# Designing a minibinder against an archaeal DUF192 protein

The surface this binder covers is a short helix, the loops around it and some neighboring strands, where greasy and charged side chains sit close together. It belongs to a DUF192 domain-containing protein from a Candidatus Aenigmatarchaeota archaeon. All structures and binding outcomes here are computed, and none has been checked by experiment.

Target: MKNTTVTVHGRTLRVRAVFNILSQMRGMMFRSWRDVGDGMLFVFPREARWGVEMPFCVPMDLVFVDRNGIVVDVQEATPWKLNPLTWKIYKPCAACAYVLELRPGLGKLFKRGSKARLNL

Starting 64-residue binder: GRMVFDEDDKDNILHALNTDARLLSVRRLPDGTIVYAFIFEDEPDVIVEAKDDNGRARFTMWPA

Folding the sequences together gives this model.
């Protein structure tokens, strides 16, 4: 895992980048923002409509980014509750190569079609 | 959140367990299912469980 930054609109966010499939399968499960900073950046080997689930996670904003650094979708995600109807899978409206999971509110820095600079 | 992986990704998960994780235990459930528990060395505060159910692998994670 690697600590890095994401730059958007002149603002720098500190994120933990996760590249391997086991770290991505865990994601933010059993973590707090104290452990990762502003967010977690998922780096995939291929573009797809990668789905996000929220078991044992804190609330967050989701930013989906294509291989060219263009934001394709922004969503707000809520943790699973006891009711299985709350177990939503969050998918982007278009294929992405990166998913950025951020502290609630930080997703407002991103809009569809904007370029995010991922310092990978 | 955590990423949702499909059947196409199961071989990659198994490969990662063989290369980046350490086997902690093997147990057989009463129904015959075999459960393998691994610790992922980069994230030692979770345990990865893989269940072998008739050649089909299923994965879960729990706090260590």
């Amino acid at each position: 895992m690697k600590n890095t930054t994401v730059t958007v609109h002149g603002r720098t966010l500190r994120v933990r980048a996760v590249f391997n499939i086991l770290s991505q399968m865990r994601g933010m499960m059993f973590r707090s923002w104290r452990d990762v900073g502003d967010g977690m950046l998922f780096v995939f080997p291929r573009e797809a409509r990668w789905g996000v689930e929220m078991p044992f996670c804190v609330p967050m904003d989701l930013v989906f980014v294509d291989r060219n650094g263009i934001v394709v979708d922004v969503q707000e995600a809520t943790p699973w509750k006891l009711n299985p109807l709350t177990w939503k899978i969050y998918k982007p409206c278009a294929a992405c190569a990166y998913v950025l999971e951020l502290r609630p509110g930080l997703g407002k820095l991103f809009k569809r079609g904007s370029k995010a600079r991922l310092n990978l | 959140g955590r990423m949702v992986f499909d059947e196409d990704d199961k071989d990659n998960i198994l490969h990662a367990l063989n290369t980046d994780a350490r086997l902690l235990s093997v147990r057989r459930l009463p129904d015959g299912t075999i459960v393998y528990a691994f610790i992922f060395e980069d994230e030692p505060d979770v345990i990865v469980e893989a269940k072998d159910d008739n050649g089909r692998a299923r994965f879960t994670m729990w706090p260590a």

The binder's N-terminal segment runs along target residues G51 to E53, while its first helix, loops and strands surround the target helix, I21 to R26. Every substitution is in the binder, and each trial is compared with the baseline, the best design so far.

Trial 1. F59W comes out far behind in the prediction. The original phenylalanine, on the binder's fourth strand, rests against target M25, whereas the variant has no reliable bound arrangement. Tryptophan's larger ring may not fit there.

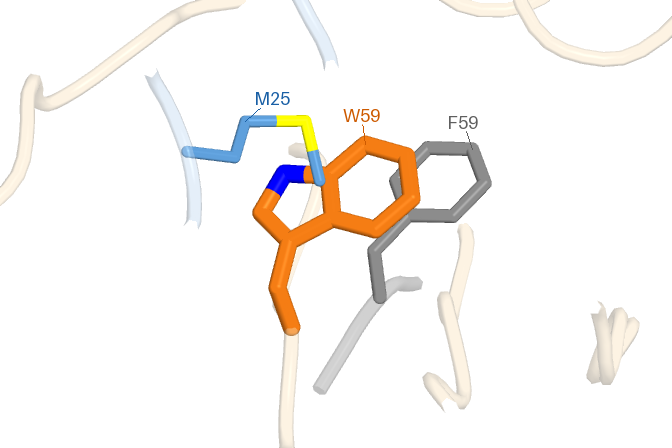
F59W beside target M25, with the old side chain gray, the new one orange and target residues blue. In every panel, a dashed line is a polar contact in that particular model; only those that persist from model to model count as bonds in the text.

Trial 2. With L17F, predicted affinity is lower. Either side chain reaches from the binder's helix to target L22, but binder E43 loses touch with target M1. Flexible leucine may fit better than a rigid ring, though the contacts leave the cause unclear.

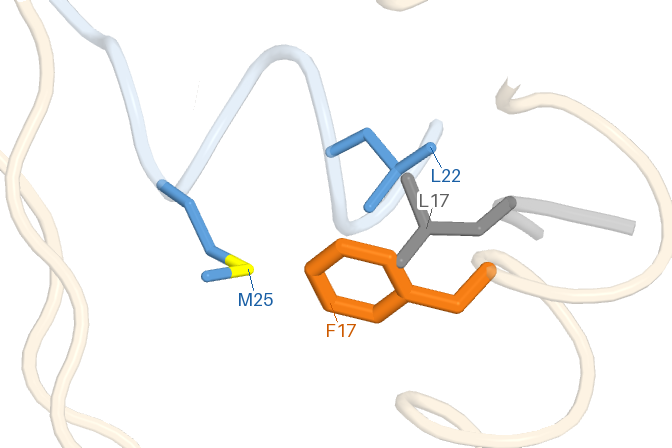
L17F with target L22 and M25.

Trial 3. V4A/F5L underperforms badly in silico. In the baseline's N-terminal segment, V4 makes a backbone hydrogen bond with target G51 and touches E53, while F5 nestles among target I21, Q24, M25 and W50. The variant cannot be placed with confidence, perhaps because smaller side chains bury less surface.

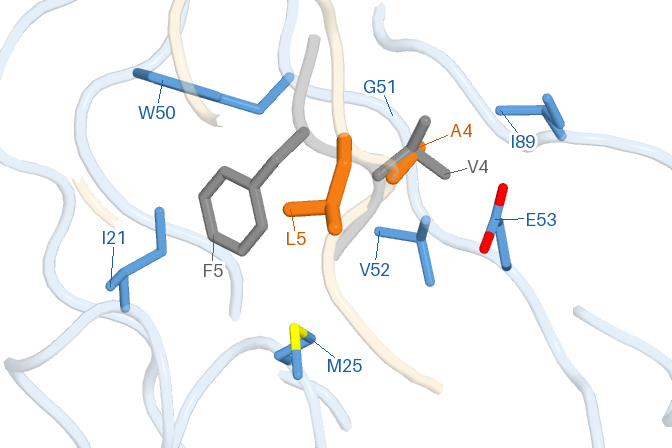
V4A/F5L among target residues including I21, M25, W50, G51 and E53.

Trial 4. G1V/I13E/P63M is expected to reduce affinity sharply. No dependable complex emerges. Originally, G1 hydrogen-bonds through its backbone to target M28 and E101, helical I13 meets target I21 and M25, and P63 meets target F30. Crowding the terminus or burying a charge could each be responsible.

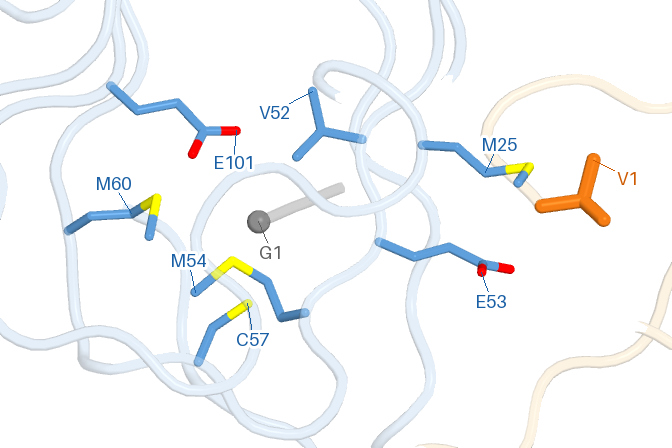
G1V near target V52, M54 and E101, with the variant laid onto the earlier design's pose.

Trial 5. E41P/V48I is predicted to bind more tightly. On the third strand, valine only grazes target M25, while the longer isoleucine reaches target L22. That hydrophobic contact is a plausible cause, but proline could also help by stiffening its loop, although position 41 has no lasting target contact. Both substitutions enter the baseline.

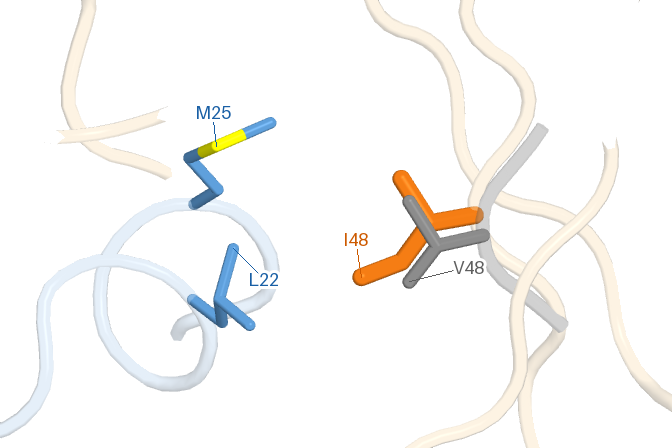
V48I with target L22 and M25.

Trial 6. N12Q/V46F/A57L comes out ahead in the prediction. On the third strand, V46 touches only target R26, but phenylalanine also covers M29 and F30, good partners for an aromatic ring. In the helix, glutamine firms up a faint contact with target I21; position 57 stays off the interface. Binder D9 gains target W50, while binder V4 loses target V52 and binder E43 loses target M1 and its hydrogen bond to S23. The substitutions are carried forward together, their separate contributions unknown.

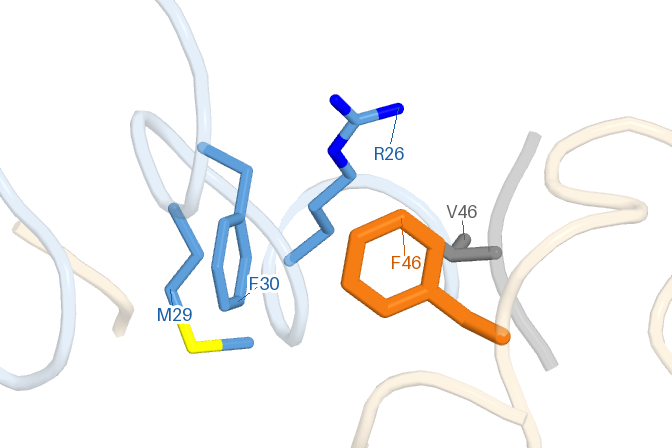
V46F with target R26, M29 and F30.

Trial 7. For G1N/F59A/W62V, predicted affinity is much lower. The model finds no convincing placement. Alanine and valine remove the fourth-strand rings that meet target M25 and F56, respectively, and asparagine adds bulk at the hydrogen-bonded terminus. Any of these could matter.

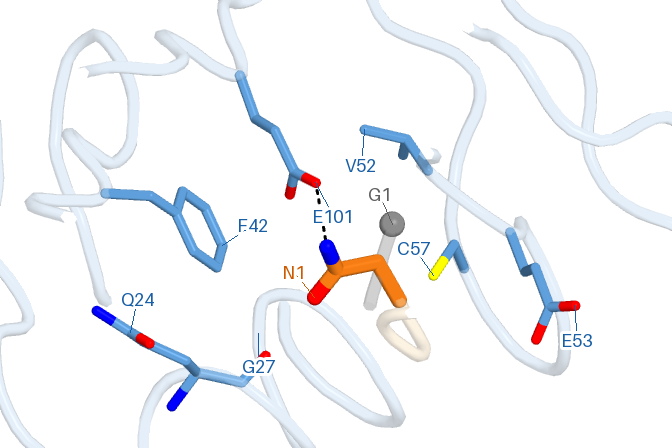
G1N near target Q24, G27, F42 and E101.

Trial 8. L17Y/F59Y is predicted to bind far more weakly. Position 17 lets go of target L22, position 59 only brushes target M25, and binder E43 loses its salt bridges to target R26 and R31. Alongside the earlier trials, this suggests that both sites need a close nonpolar fit.

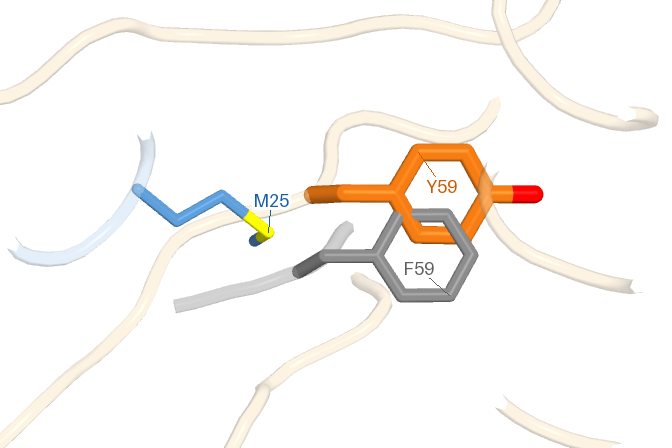
F59Y beside target M25.

Trial 9. R2K/A16V/F40Y underperforms in silico. Lysine keeps arginine's salt bridge to target E53, valine adds target I21 to alanine's contact with L22, and tyrosine trades target S23 for a hydrogen bond to N20. Binder E43 regains target S23, but binder D9 and W62 lose target W50 and F56, respectively. Those losses may outweigh the gains, though no single substitution can be blamed.

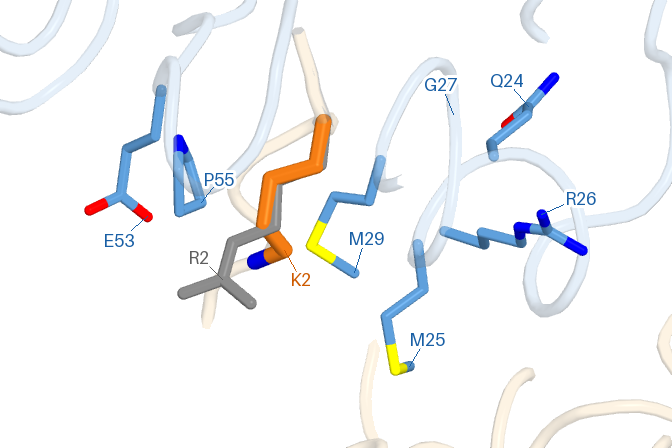
R2K with target residues including M25, M29, E53 and P55.

Trial 10. E43R falls far behind in the prediction. The loop glutamate forms salt bridges with target R26 and R31; arginine forms none and merely skims target L22. Binder L17 and I48 also lose target L22, and binder W62 loses target F56. Repulsion between like charges probably disturbs the wider interface.

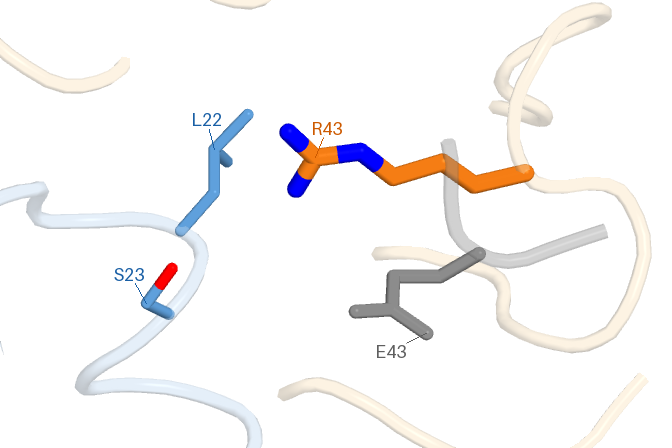
E43R near target L22 and S23, with the old binder laid onto the new pose.

Trial 11. R2M/D20G/P63E is expected to reduce affinity greatly. The complex is too uncertain to interpret. Methionine cannot replace R2's salt bridge to target E53, and glutamate puts a charge where proline meets target F30. D20 only lightly touches target N20 and L22, but glycine could loosen the binder's helix.

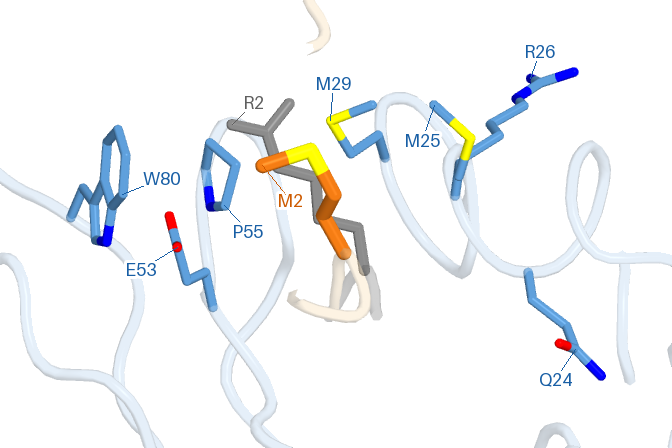
R2M with target residues including M25, M29, E53 and P55.

Trial 12. E49L is expected to enhance affinity. Neither side chain at this third-strand position makes lasting contact with the target, so the interface does not explain the gain. Leucine may suit the binder's own sheet better. It joins the baseline.

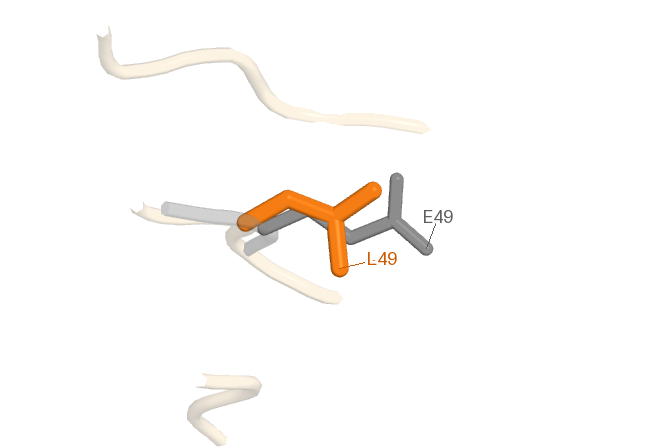
E49L, with no target residue close enough to be drawn.

Trial 13. A16S/E43D comes out behind in the prediction. Serine still touches target L22, and aspartate retains the salt bridges to target R26 and R31. A polar group beside leucine or a shorter acid might fit less well, but the contacts show no clear cause.

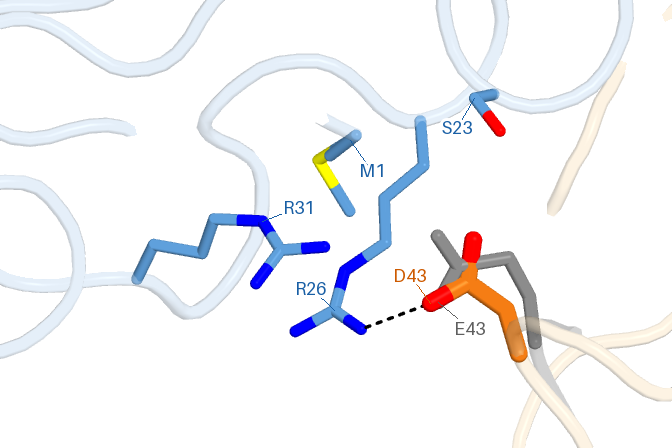
E43D with target M1, S23, R26 and R31.

Trial 14. Predicted affinity is much lower with F40S. The loop phenylalanine lies against target L22 and S23, while serine makes no lasting contact. Binder D20 also loses its hydrogen bond to target N20, although binder M61 picks up target M29. The large ring appears important for covering this side of the target helix.

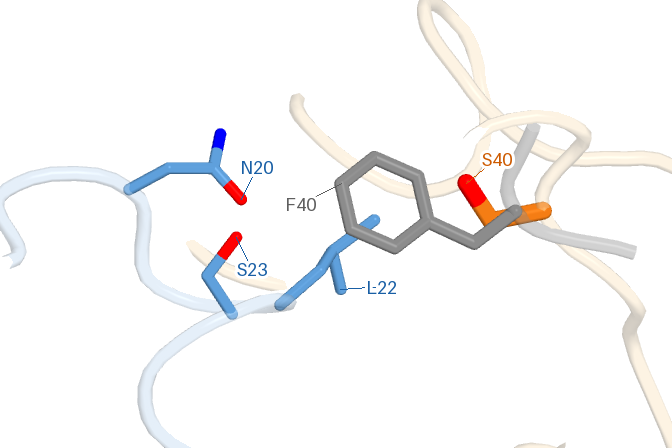
F40S with target N20, L22 and S23.

Trial 15. A16S/A21P/E43Q is predicted to bind much more weakly. Glutamine stays against target R26 but cannot form salt bridges. Serine shifts from target L22 to I21, and proline gives up alanine's faint contact with target L22. Contacts reshuffle nearby, with binder D20 and R22 replacing L17 against target L22. Losing the negative charge is a likely contributor, though proline could also distort the end of the binder's helix.

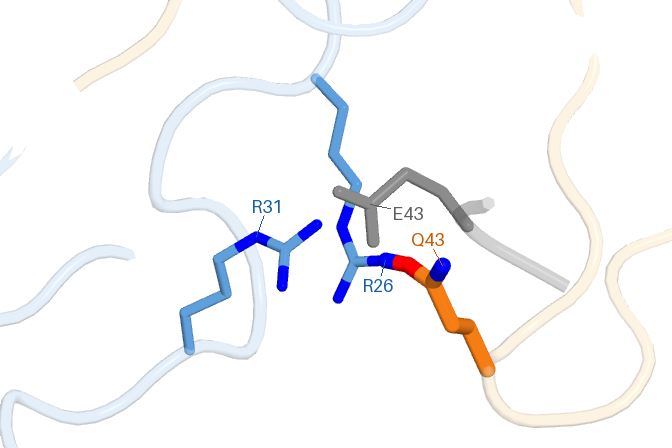
E43Q near target R26 and R31, with the old binder laid onto the new pose.

Trial 16. R2H underperforms by a wide margin in silico. Histidine keeps arginine's contacts with target M25, M29, E53 and P55 and adds a hydrogen bond to the M25 backbone, but the salt bridge to E53 disappears. Binder F46 and W62 also lose target M29 and W80, respectively. Short and mostly neutral, histidine seems a poor substitute for a long, positive side chain.

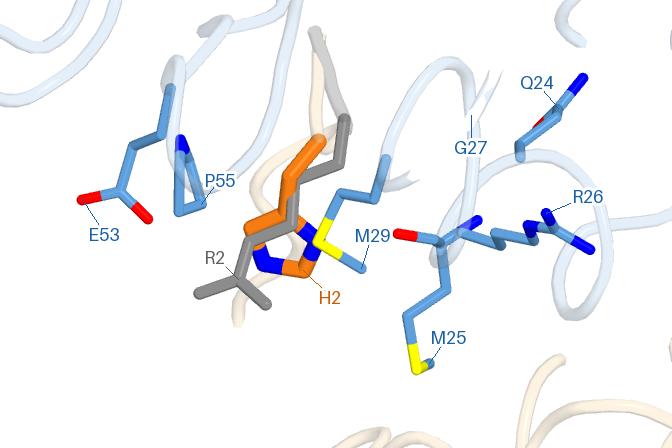
R2H with target residues including M25, M29, E53 and P55.

Trial 17. G1M/F5I/I13S is expected to cause a large drop in affinity. No trustworthy binding mode is found. Methionine enlarges the terminus, while isoleucine and serine shrink the side chains that share target I21 and M25. Crowding and lost hydrophobic burial are both plausible causes.

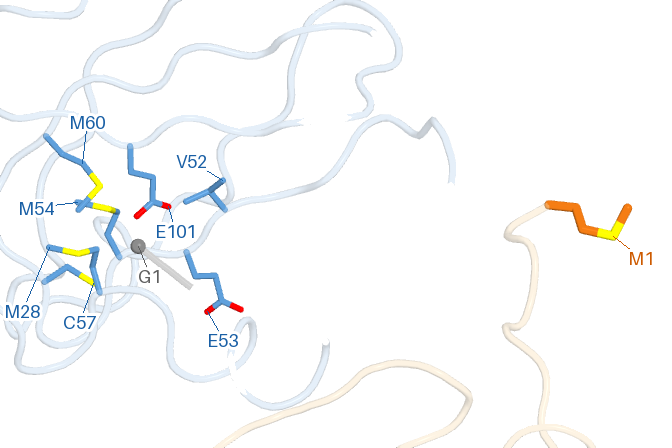
G1M near target M28, M54 and E101, with the variant laid onto the earlier design's pose.

Trial 18. F5A/D6L/W62F ends up far behind in the prediction. Alanine abandons F5's site among target I21, Q24, M25 and W50, and phenylalanine loses W62's contacts with target F56 and W80. Binder M3 also loses target F42 and V52, and binder F59 loses target M25. Leucine at position 6 newly reaches target W50, but that and other small gains apparently cannot compensate.

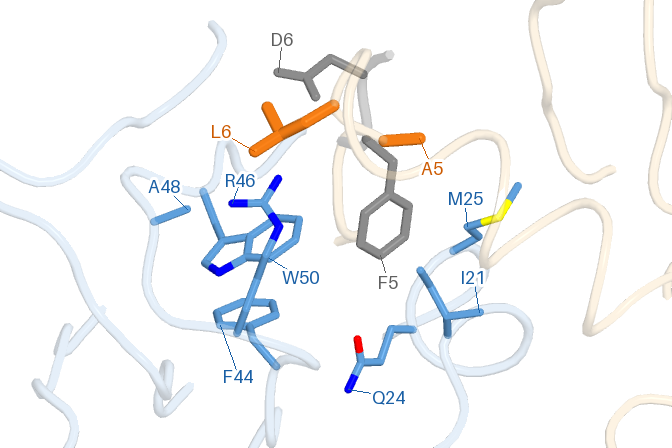
F5A/D6L with target residues including I21, Q24, M25 and W50.

The best design overall comes from trial 12 and carries N12Q/E41P/V46F/V48I/E49L/A57L. It is predicted to bind much more tightly than the start, with a confidently modeled interface.

Final binder: GRMVFDEDDKDQILHALNTDARLLSVRRLPDGTIVYAFIFPDEPDFIILAKDDNGRLRFTMWPA

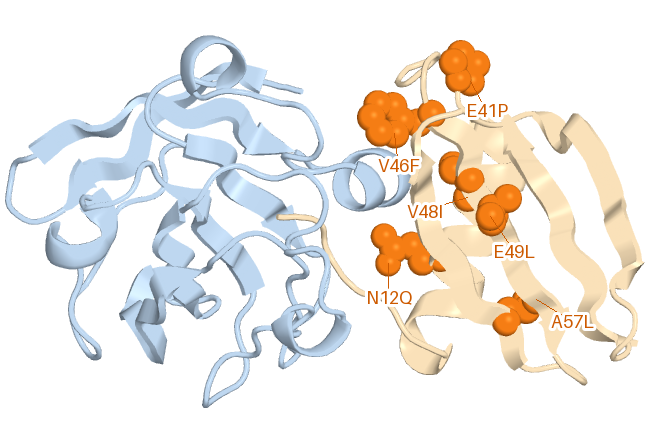
The final complex, with the target pale blue, the binder pale orange and side chains that differ from the start as orange spheres.

The predictions favor a binder that surrounds target I21, L22 and M25 with well-fitted hydrophobic side chains: F5, I13, A16, L17, F40, I48 and F59. Binder F46 extends that cover to target M29 and F30, and binder W62 reaches target F56 and W80. The N-terminal segment supplies backbone hydrogen bonds and tucks M3 against target F42, F44, V52 and V99. Glycine looks safest at position 1, although it is only ever replaced alongside other substitutions.

The models also favor matched charges, with binder arginine at position 2 facing target E53 and binder glutamate at position 43 facing target R26 and R31. They argue against removing or reversing those charges, shrinking the aromatic side chains, or putting bulkier rings at binder positions 17 and 59.